# Editing a minibinder against a putative N-acetyltransferase

Target, a putative N-acetyltransferase: MFVVEEAKSSDIEHLIDLLTLLFSQEAEFTPHPELQRSGLRMILEDATIGTIFVLKEDGVILGMVSLLWTISTALGGKVAFLEDMIIAPKYRGKGCGTLLVEAAIEYAKKLTCKRITLLTDTHNHAAQHFYKRLGFDDSQMQPMRLILA

Starting binder: SRKPTPKELAALKRRLLLLDVQMGILARRIAAIASGEADEDDTDYKGETENSIKSIEVNAKKAAETIKEIQQ

In silico complex, binder last:
């Protein structure tokens, strides 16, 4: 039986383990536990920055997803970025990702959030199909990055 | 009993919000099954319903425990 909860500060080391797995799979990122701890602490200590959801079985964290809050002047209200979506490999293919992300989406709706944006690799068709089933559509906007640190 | 901090109250409100979310998800799953709109090929509807119920139970129990600690 899988349970969705909001992450707590006591969960940080388990979240770092999940992020290490996630970032090891992505071309743009390298795992850095101390940077990840710092970022997670900022979110967990200030709910105006974001909300982290965890998927648990028998109290064991098996997955996570984050919503980071910001404002859209175009929509005149709260919007979010969806980040850090990962399910432990042993639990993939069991509908766990749907349970987790659906709860995050409905939570955002209760907060009158007007849009959720995510970025996924152009070649990750499985992730794209997963998010499209949940109601996401392709955007015509191209992300651009300038590295400042 | 002690007075809860603003941070403790905010966290409790967020837990209650997540509980409300889970109840809404369960209600929609039940409605989809009743109308015949649910597609068995895509999901395990029994397992998903049981997971939603468990999430409600866990979050409600933790909210109650927090309220009791504040009231003591």
């Amino acid at each position: 039986m899988f349970v969705v909860e909001e992450a707590k500060s006591s969960d940080i080391e388990h979240l770092i383990d999940l992020l290490t797995l996630l970032f090891s799979q992505e071309a743009e990122f390298t795992p850095h536990p101390e940077l990840q701890r710092s970022g997670l602490r900022m979110i967990l200590e200030d709910a105006t920055i974001g909300t982290i959801f965890v998927l648990k079985e028998d109290g064991v964290i098996l997955g996570m997803v984050s919503l980071l809050w910001t404002i859209s002047t175009a929509l005149g209200g709260k919007v979010a970025f969806l980040e850090d979506m990962i399910i432990a490999p042993k639990y993939r293919g069991k509908g766990c990702g749907t349970l987790l992300v659906e709860a995050a989406i409905e939570y955002a709706k209760k907060l009158t959030c007007k849009r959720i944006t995510l970025l996924t690799d152009t070649h990750n068709h499985a992730a794209q199909h997963f998010y499209k089933r949940l109601g996401f559509d392709d955007s015509q906007m191209q992300p651009m990055r300038l590295i400042l640190a | 009993s002690r007075k809860p901090t603003p941070k403790e109250l905010a966290a409790l409100k967020r837990r209650l919000l997540l509980l409300d979310v889970q109840m809404g998800i369960l209600a929609r799953r039940i409605a989809a099954i009743a109308s015949g709109e649910a597609d068995e090929d895509d999901t395990d509807y029994k397992g998903e319903t049981e997971n939603s119920i468990k999430s409600i139970e866990v979050n409600a129990k933790k909210a109650a425990e927090t309220i009791k600690e504040i009231q003591q």

All structures and outcomes here are computed predictions, with no experimental test behind them.

## Lysine 62 to histidine

Editing lysine 62 to histidine has a negative predicted effect. In the starting design, our reference, Lys62 on the binder's second helix forms a salt bridge with target Glu5. The variant cannot be placed reliably on the target. Histidine is shorter and mostly uncharged, so it probably cannot maintain the pairing.

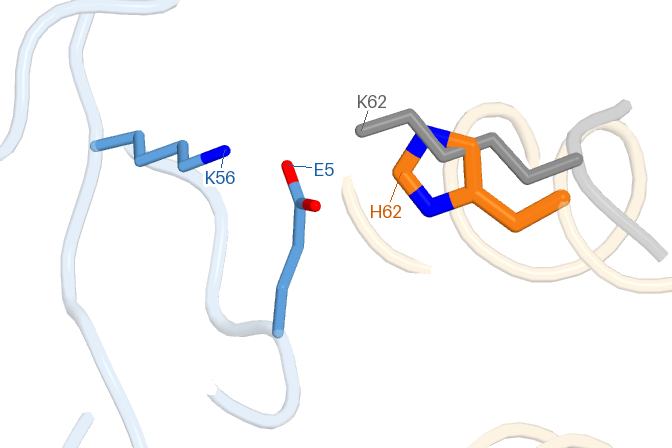
Lysine 62 to histidine near target Glu5 and Lys56, with the old side chain gray, the new one orange and target residues blue. Only one of the repeated predictions is pictured each time, with dashes for its possible hydrogen bonds; a bond that most other predictions lack is treated as absent in the text.

## Leucine 18 to isoleucine

With leucine 18 to isoleucine, predicted affinity decreases sharply. Leu18, on the binder's first helix, rests against target Glu5, Phe53 and Tyr107. Isoleucine is equally hydrophobic but branches nearer the backbone, which may suit these aromatic rings poorly. Its own contacts are unknown because the modelled complex is uncertain.

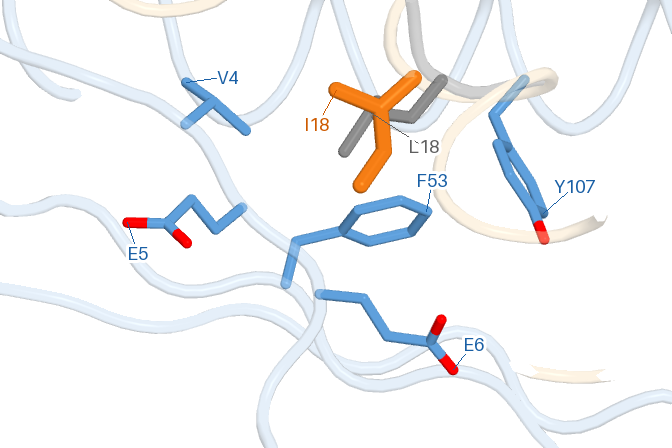
Leucine 18 to isoleucine, laid onto the reference pose, with target Glu5, Phe53 and Tyr107.

## Valine 21 to isoleucine

The edit valine 21 to isoleucine is predicted to be very damaging. Binder Val21 sits against Ala103, Glu106 and Tyr107 on a target helix. No dependable arrangement emerges for the variant, perhaps because the helices meet too closely to admit another carbon.

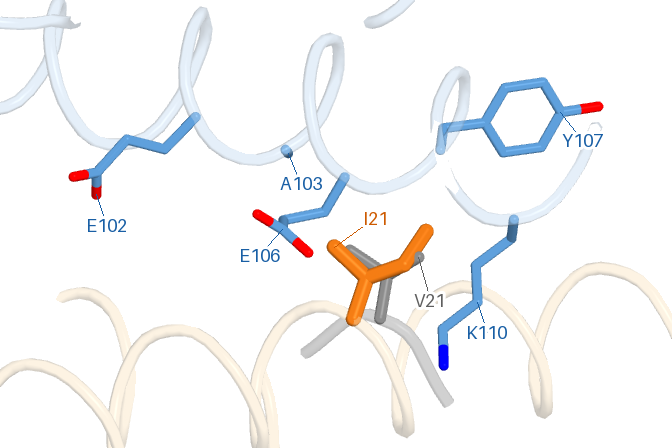
Valine 21 to isoleucine beside target Ala103, Glu106 and Tyr107.

## Glutamate 50 to valine

The modelled interaction gets weaker with glutamate 50 to valine. Glu50, on the binder's second helix, touches target Met1, while the variant's placement is unresolved. That contact does not explain the loss, although the position may prefer a polar side chain.

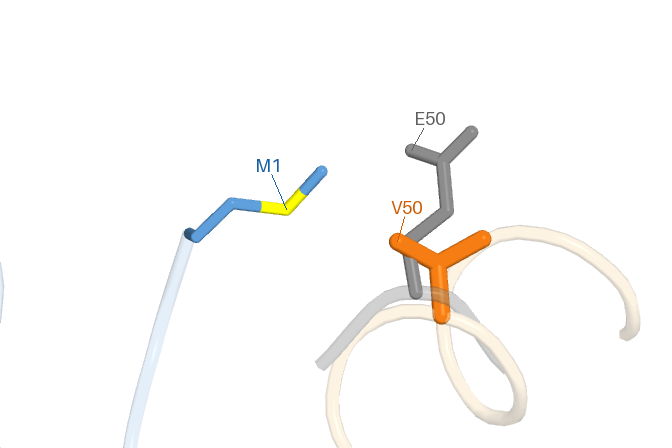
Glutamate 50 to valine next to target Met1.

## Leucine 18 to valine

Changing leucine 18 to valine is predicted to diminish binding greatly, and again leaves the complex ill defined. Valine branches early, like isoleucine, and is also smaller. Both results suggest that target Phe53 and Tyr107 call for leucine's particular shape and reach.

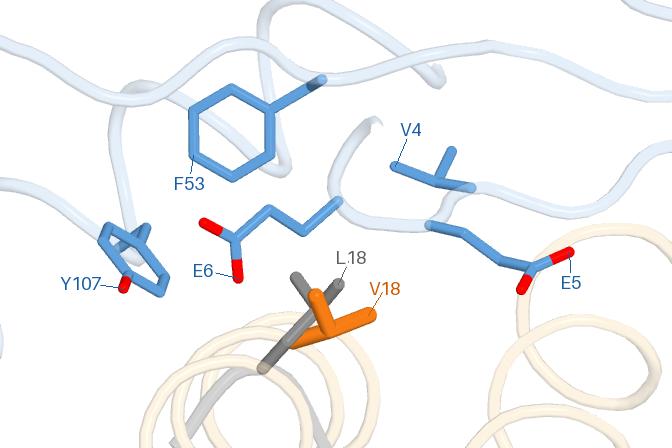
Leucine 18 to valine, superimposed on the reference pose, with target Glu5, Phe53 and Tyr107.

## Asparagine 51 to serine

Editing asparagine 51 to serine is predicted to boost binding, and this design becomes the reference. On the binder's second helix, both residues hydrogen-bond to the backbone of target Phe2 and touch Phe2 and Leu99. Binder Glu48 now reaches target Leu99 too, so the smaller serine may let the helix settle closer while preserving the bond.

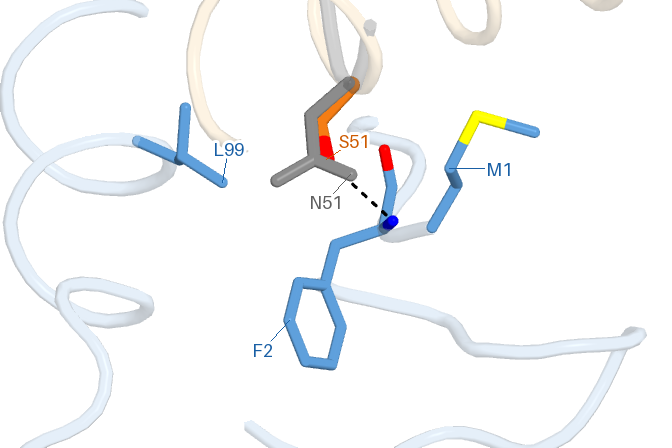
Asparagine 51 to serine among target Met1, Phe2 and Leu99.

## Glutamate 48 to leucine

For glutamate 48 to leucine, the predicted effect is positive. Binder Glu48 lies against target Leu99; leucine keeps that contact and adds target Gly95. A hydrocarbon side chain plausibly suits this nonpolar patch better than a carboxylate, which is costly to remove from water. The edit is carried forward.

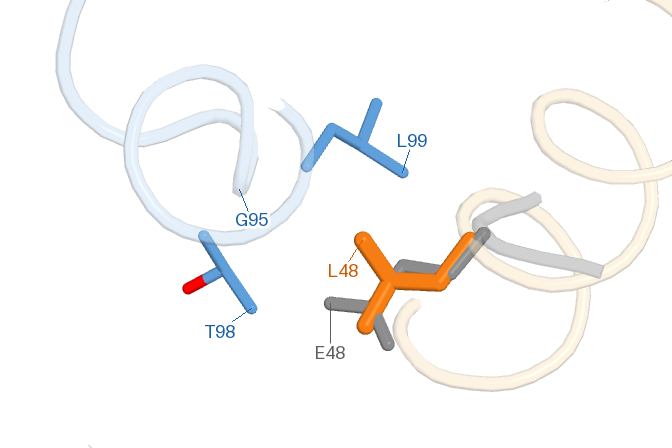
Glutamate 48 to leucine facing target Gly95, Thr98 and Leu99.

## Threonine 49 to valine

Predicted affinity increases with threonine 49 to valine, which joins the reference. Neither residue at this second-helix position touches the target consistently, so contacts do not explain the gain. An effect on the binder's own fold is possible.

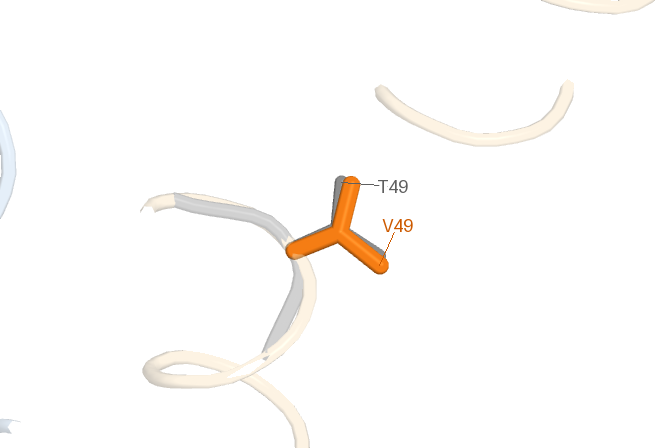
Threonine 49 to valine, with no target residue close enough to draw.

## Arginine 15 to alanine

The edit arginine 15 to alanine is predicted to be damaging. Arg15, on the binder's first helix, forms a salt bridge with target Glu5 that alanine cannot supply. Binder Val58 gains contact with Glu5, but binder Leu48, Ser51 and Ser55 lose side-by-side contact with target Gly95, Phe2 and Val3, respectively. The bridge may therefore help position both helices.

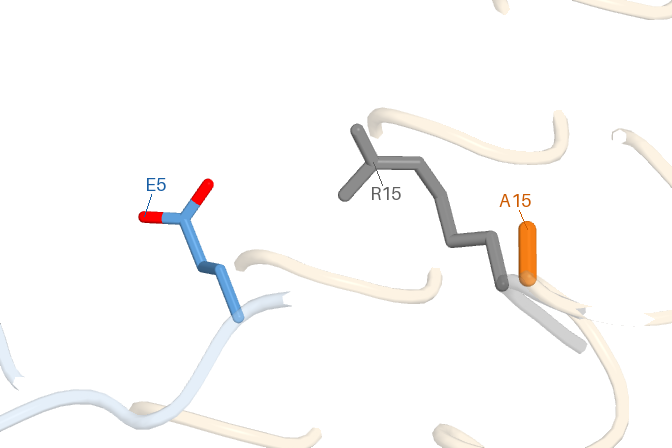
Arginine 15 to alanine near target Glu5.

## Lysine 62 to histidine in the current reference

Here too, lysine 62 to histidine makes the modelled interaction weaker. Histidine only grazes target Glu5, and the salt bridges to it from binder positions 62 and 15 both disappear. Binder Leu48 and Ser55 also lose contacts, while Leu18 and Val58 gain some. Pairing with Glu5 appears to be worth the lysine's proximity to the like charge of target Lys56.

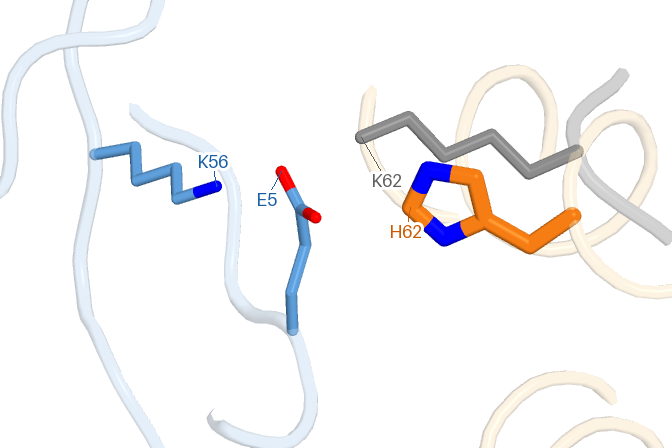
Lysine 62 to histidine with target Glu5 and Lys56.

## Isoleucine 25 to alanine, serine 51 to threonine and lysine 62 to methionine

Combining isoleucine 25 to alanine, serine 51 to threonine and lysine 62 to methionine has a strongly negative predicted effect, with no trustworthy placement. Alanine shrinks the binder surface facing target Glu102, Ala103 and Glu106, threonine adds bulk beside target Phe2, and methionine removes a charge paired with target Glu5. Any of these could contribute.

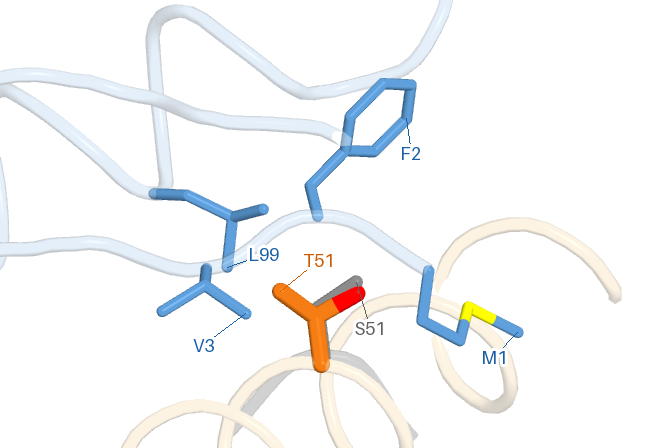
Serine 51 to threonine with target Met1, Phe2, Val3 and Leu99.

## Arginine 15 to aspartate, leucine 18 to tryptophan and arginine 29 to lysine

Together, arginine 15 to aspartate, leucine 18 to tryptophan and arginine 29 to lysine are predicted to diminish binding severely. The complex is uncertain, and the edits cannot be separated. Aspartate could repel target Glu5, tryptophan could crowd target Phe53 and Tyr107, and lysine could alter the salt bridge to target Glu102.

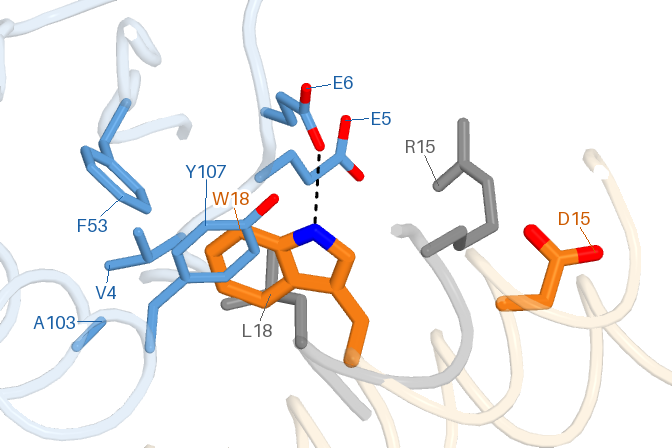
Leucine 18 to tryptophan and arginine 15 to aspartate near target Glu5, Phe53 and Tyr107.

## Serine 55 to tyrosine

With serine 55 to tyrosine, the modelled interaction gets much weaker. Ser55, on the binder's second helix, touches target Val3 and hydrogen-bonds to the backbone of target Val4. The variant finds no convincing fit, probably because an aromatic ring is too large for such a close approach to the strand.

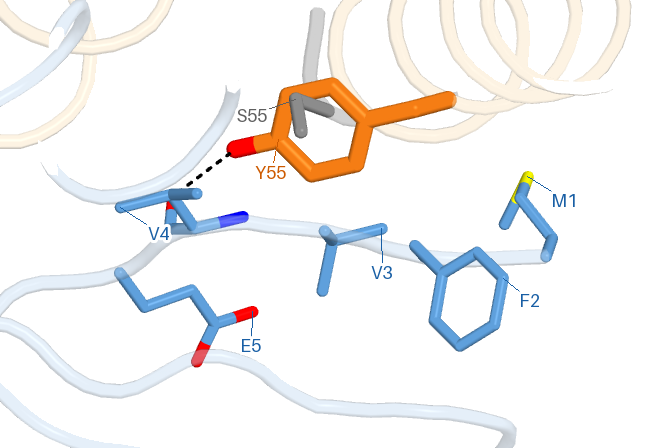
Serine 55 to tyrosine alongside target Met1 through Glu5.

## Aspartate 41 to glutamate

The edit aspartate 41 to glutamate is predicted to be tolerated, with essentially no change. This binder loop position keeps its charge and makes no lasting target contact in either form. The reference retains aspartate.

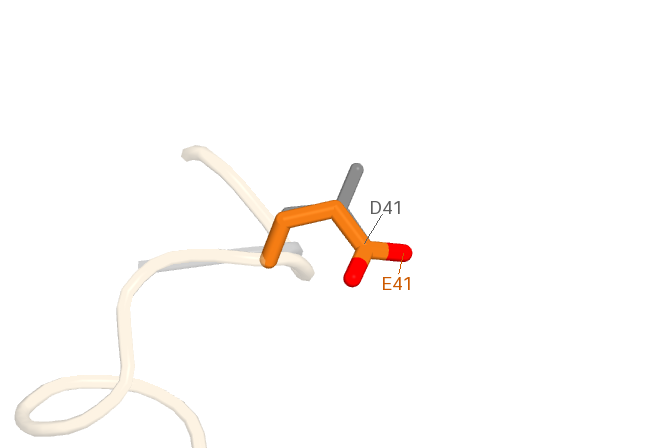
Aspartate 41 to glutamate, with no target residue near enough to show.

## Leucine 17 to phenylalanine

Predicted affinity decreases steeply with leucine 17 to phenylalanine. Both side chains, on the binder's first helix, touch target Tyr107, Lys110 and Leu111. However, binder Val21 loses target Ala103 and, along with binder Asp20, gains close contact with Lys110. The larger ring may push the helix out of its preferred position.

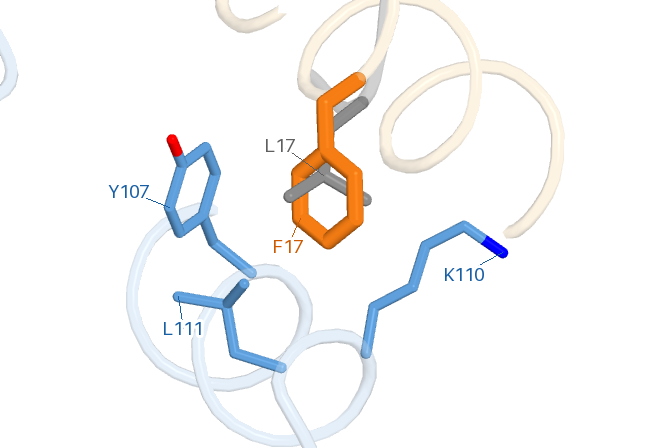
Leucine 17 to phenylalanine against target Tyr107, Lys110 and Leu111.

## Glutamate 50 to aspartate

Editing glutamate 50 to aspartate leaves predicted affinity about the same, and the reference keeps glutamate. Aspartate still touches target Met1, although binder Leu48 loses target Gly95 and binder Lys62 nears the like-charged target Lys8. Set beside the earlier valine edit, this suggests that polarity or charge matters more here than length.

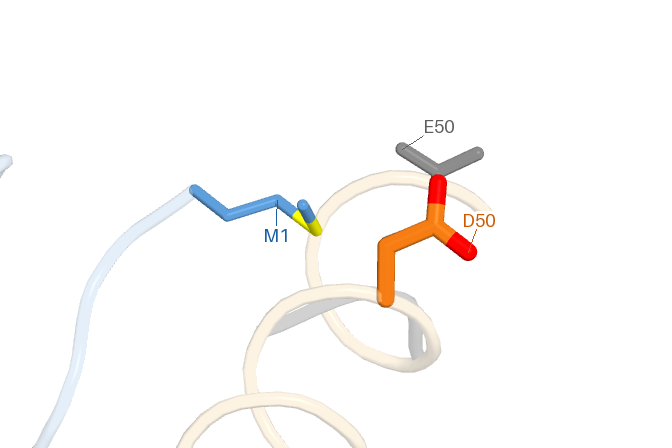
Glutamate 50 to aspartate beside target Met1.

## Aspartate 20 to glutamate, serine 52 to threonine and lysine 54 to alanine

Jointly, aspartate 20 to glutamate, serine 52 to threonine and lysine 54 to alanine are predicted to be advantageous, and all are kept. The longer binder Glu20 preserves the salt bridge to target Lys110 and also lies against it. Binder Thr52 brushes target Leu99, where serine made no regular contact, and binder Ala54 keeps target Met1 but gives up Val3.

Elsewhere, binder Val58 gains target Glu5, binder Ile25 loses target Ala103, and binder Arg28 loses its salt bridge to target Glu102. No individual edit can be credited with the gain.

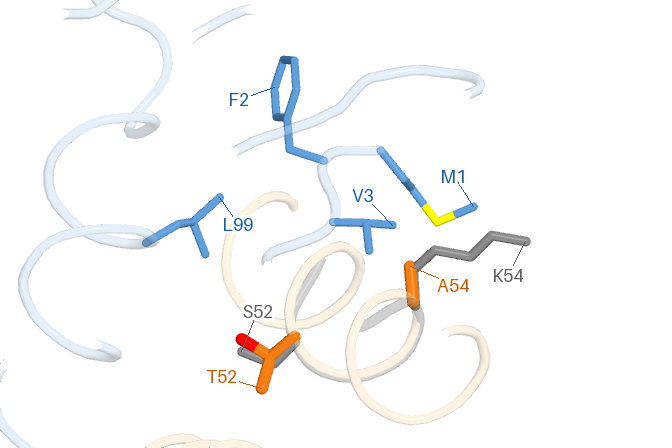
Lysine 54 to alanine and serine 52 to threonine with target Met1, Phe2, Val3 and Leu99.

## The final design

This last design is the best overall, with a confidently modelled interface and much stronger predicted binding than the start. It carries Glu20, Leu48, Val49, Ser51, Thr52 and Ala54.

Final binder: SRKPTPKELAALKRRLLLLEVQMGILARRIAAIASGEADEDDTDYKGLVESTIASIEVNAKKAAETIKEIQQ

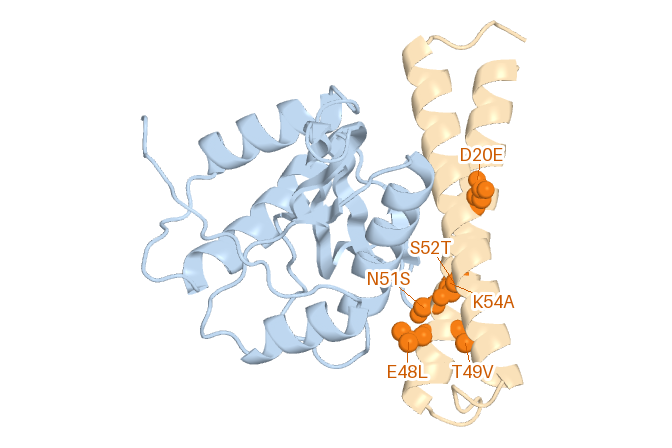
The final complex, with the target pale blue, the binder pale orange and side chains that differ from the start as orange spheres.

## What this target wants from a binder

On the binder's first helix, the predictions favor closely fitted aliphatic side chains: Leu17, Leu18 and Val21 around target Tyr107, with Leu18 also meeting target Phe53. On the second helix, they favor leucine at 48 against target Gly95 and Leu99, and small serines at 51 and 55 that hydrogen-bond to the backbone of target Phe2 and Val4. Either acidic residue serves at 50, and valine is preferred to threonine at 49 for reasons the contacts leave open.

The predictions also favor long, positive side chains at binder positions 15 and 62, paired with target Glu5. Further salt bridges link binder Arg14, Glu20, Arg28 and Arg29 to target Glu6, Lys110, Glu106 and Glu102, respectively, though none is tested alone.

The edits to avoid, by these predictions, are added bulk at binder positions 17, 21 or 55, early branching at 18, valine at 50, and loss of either charge facing target Glu5.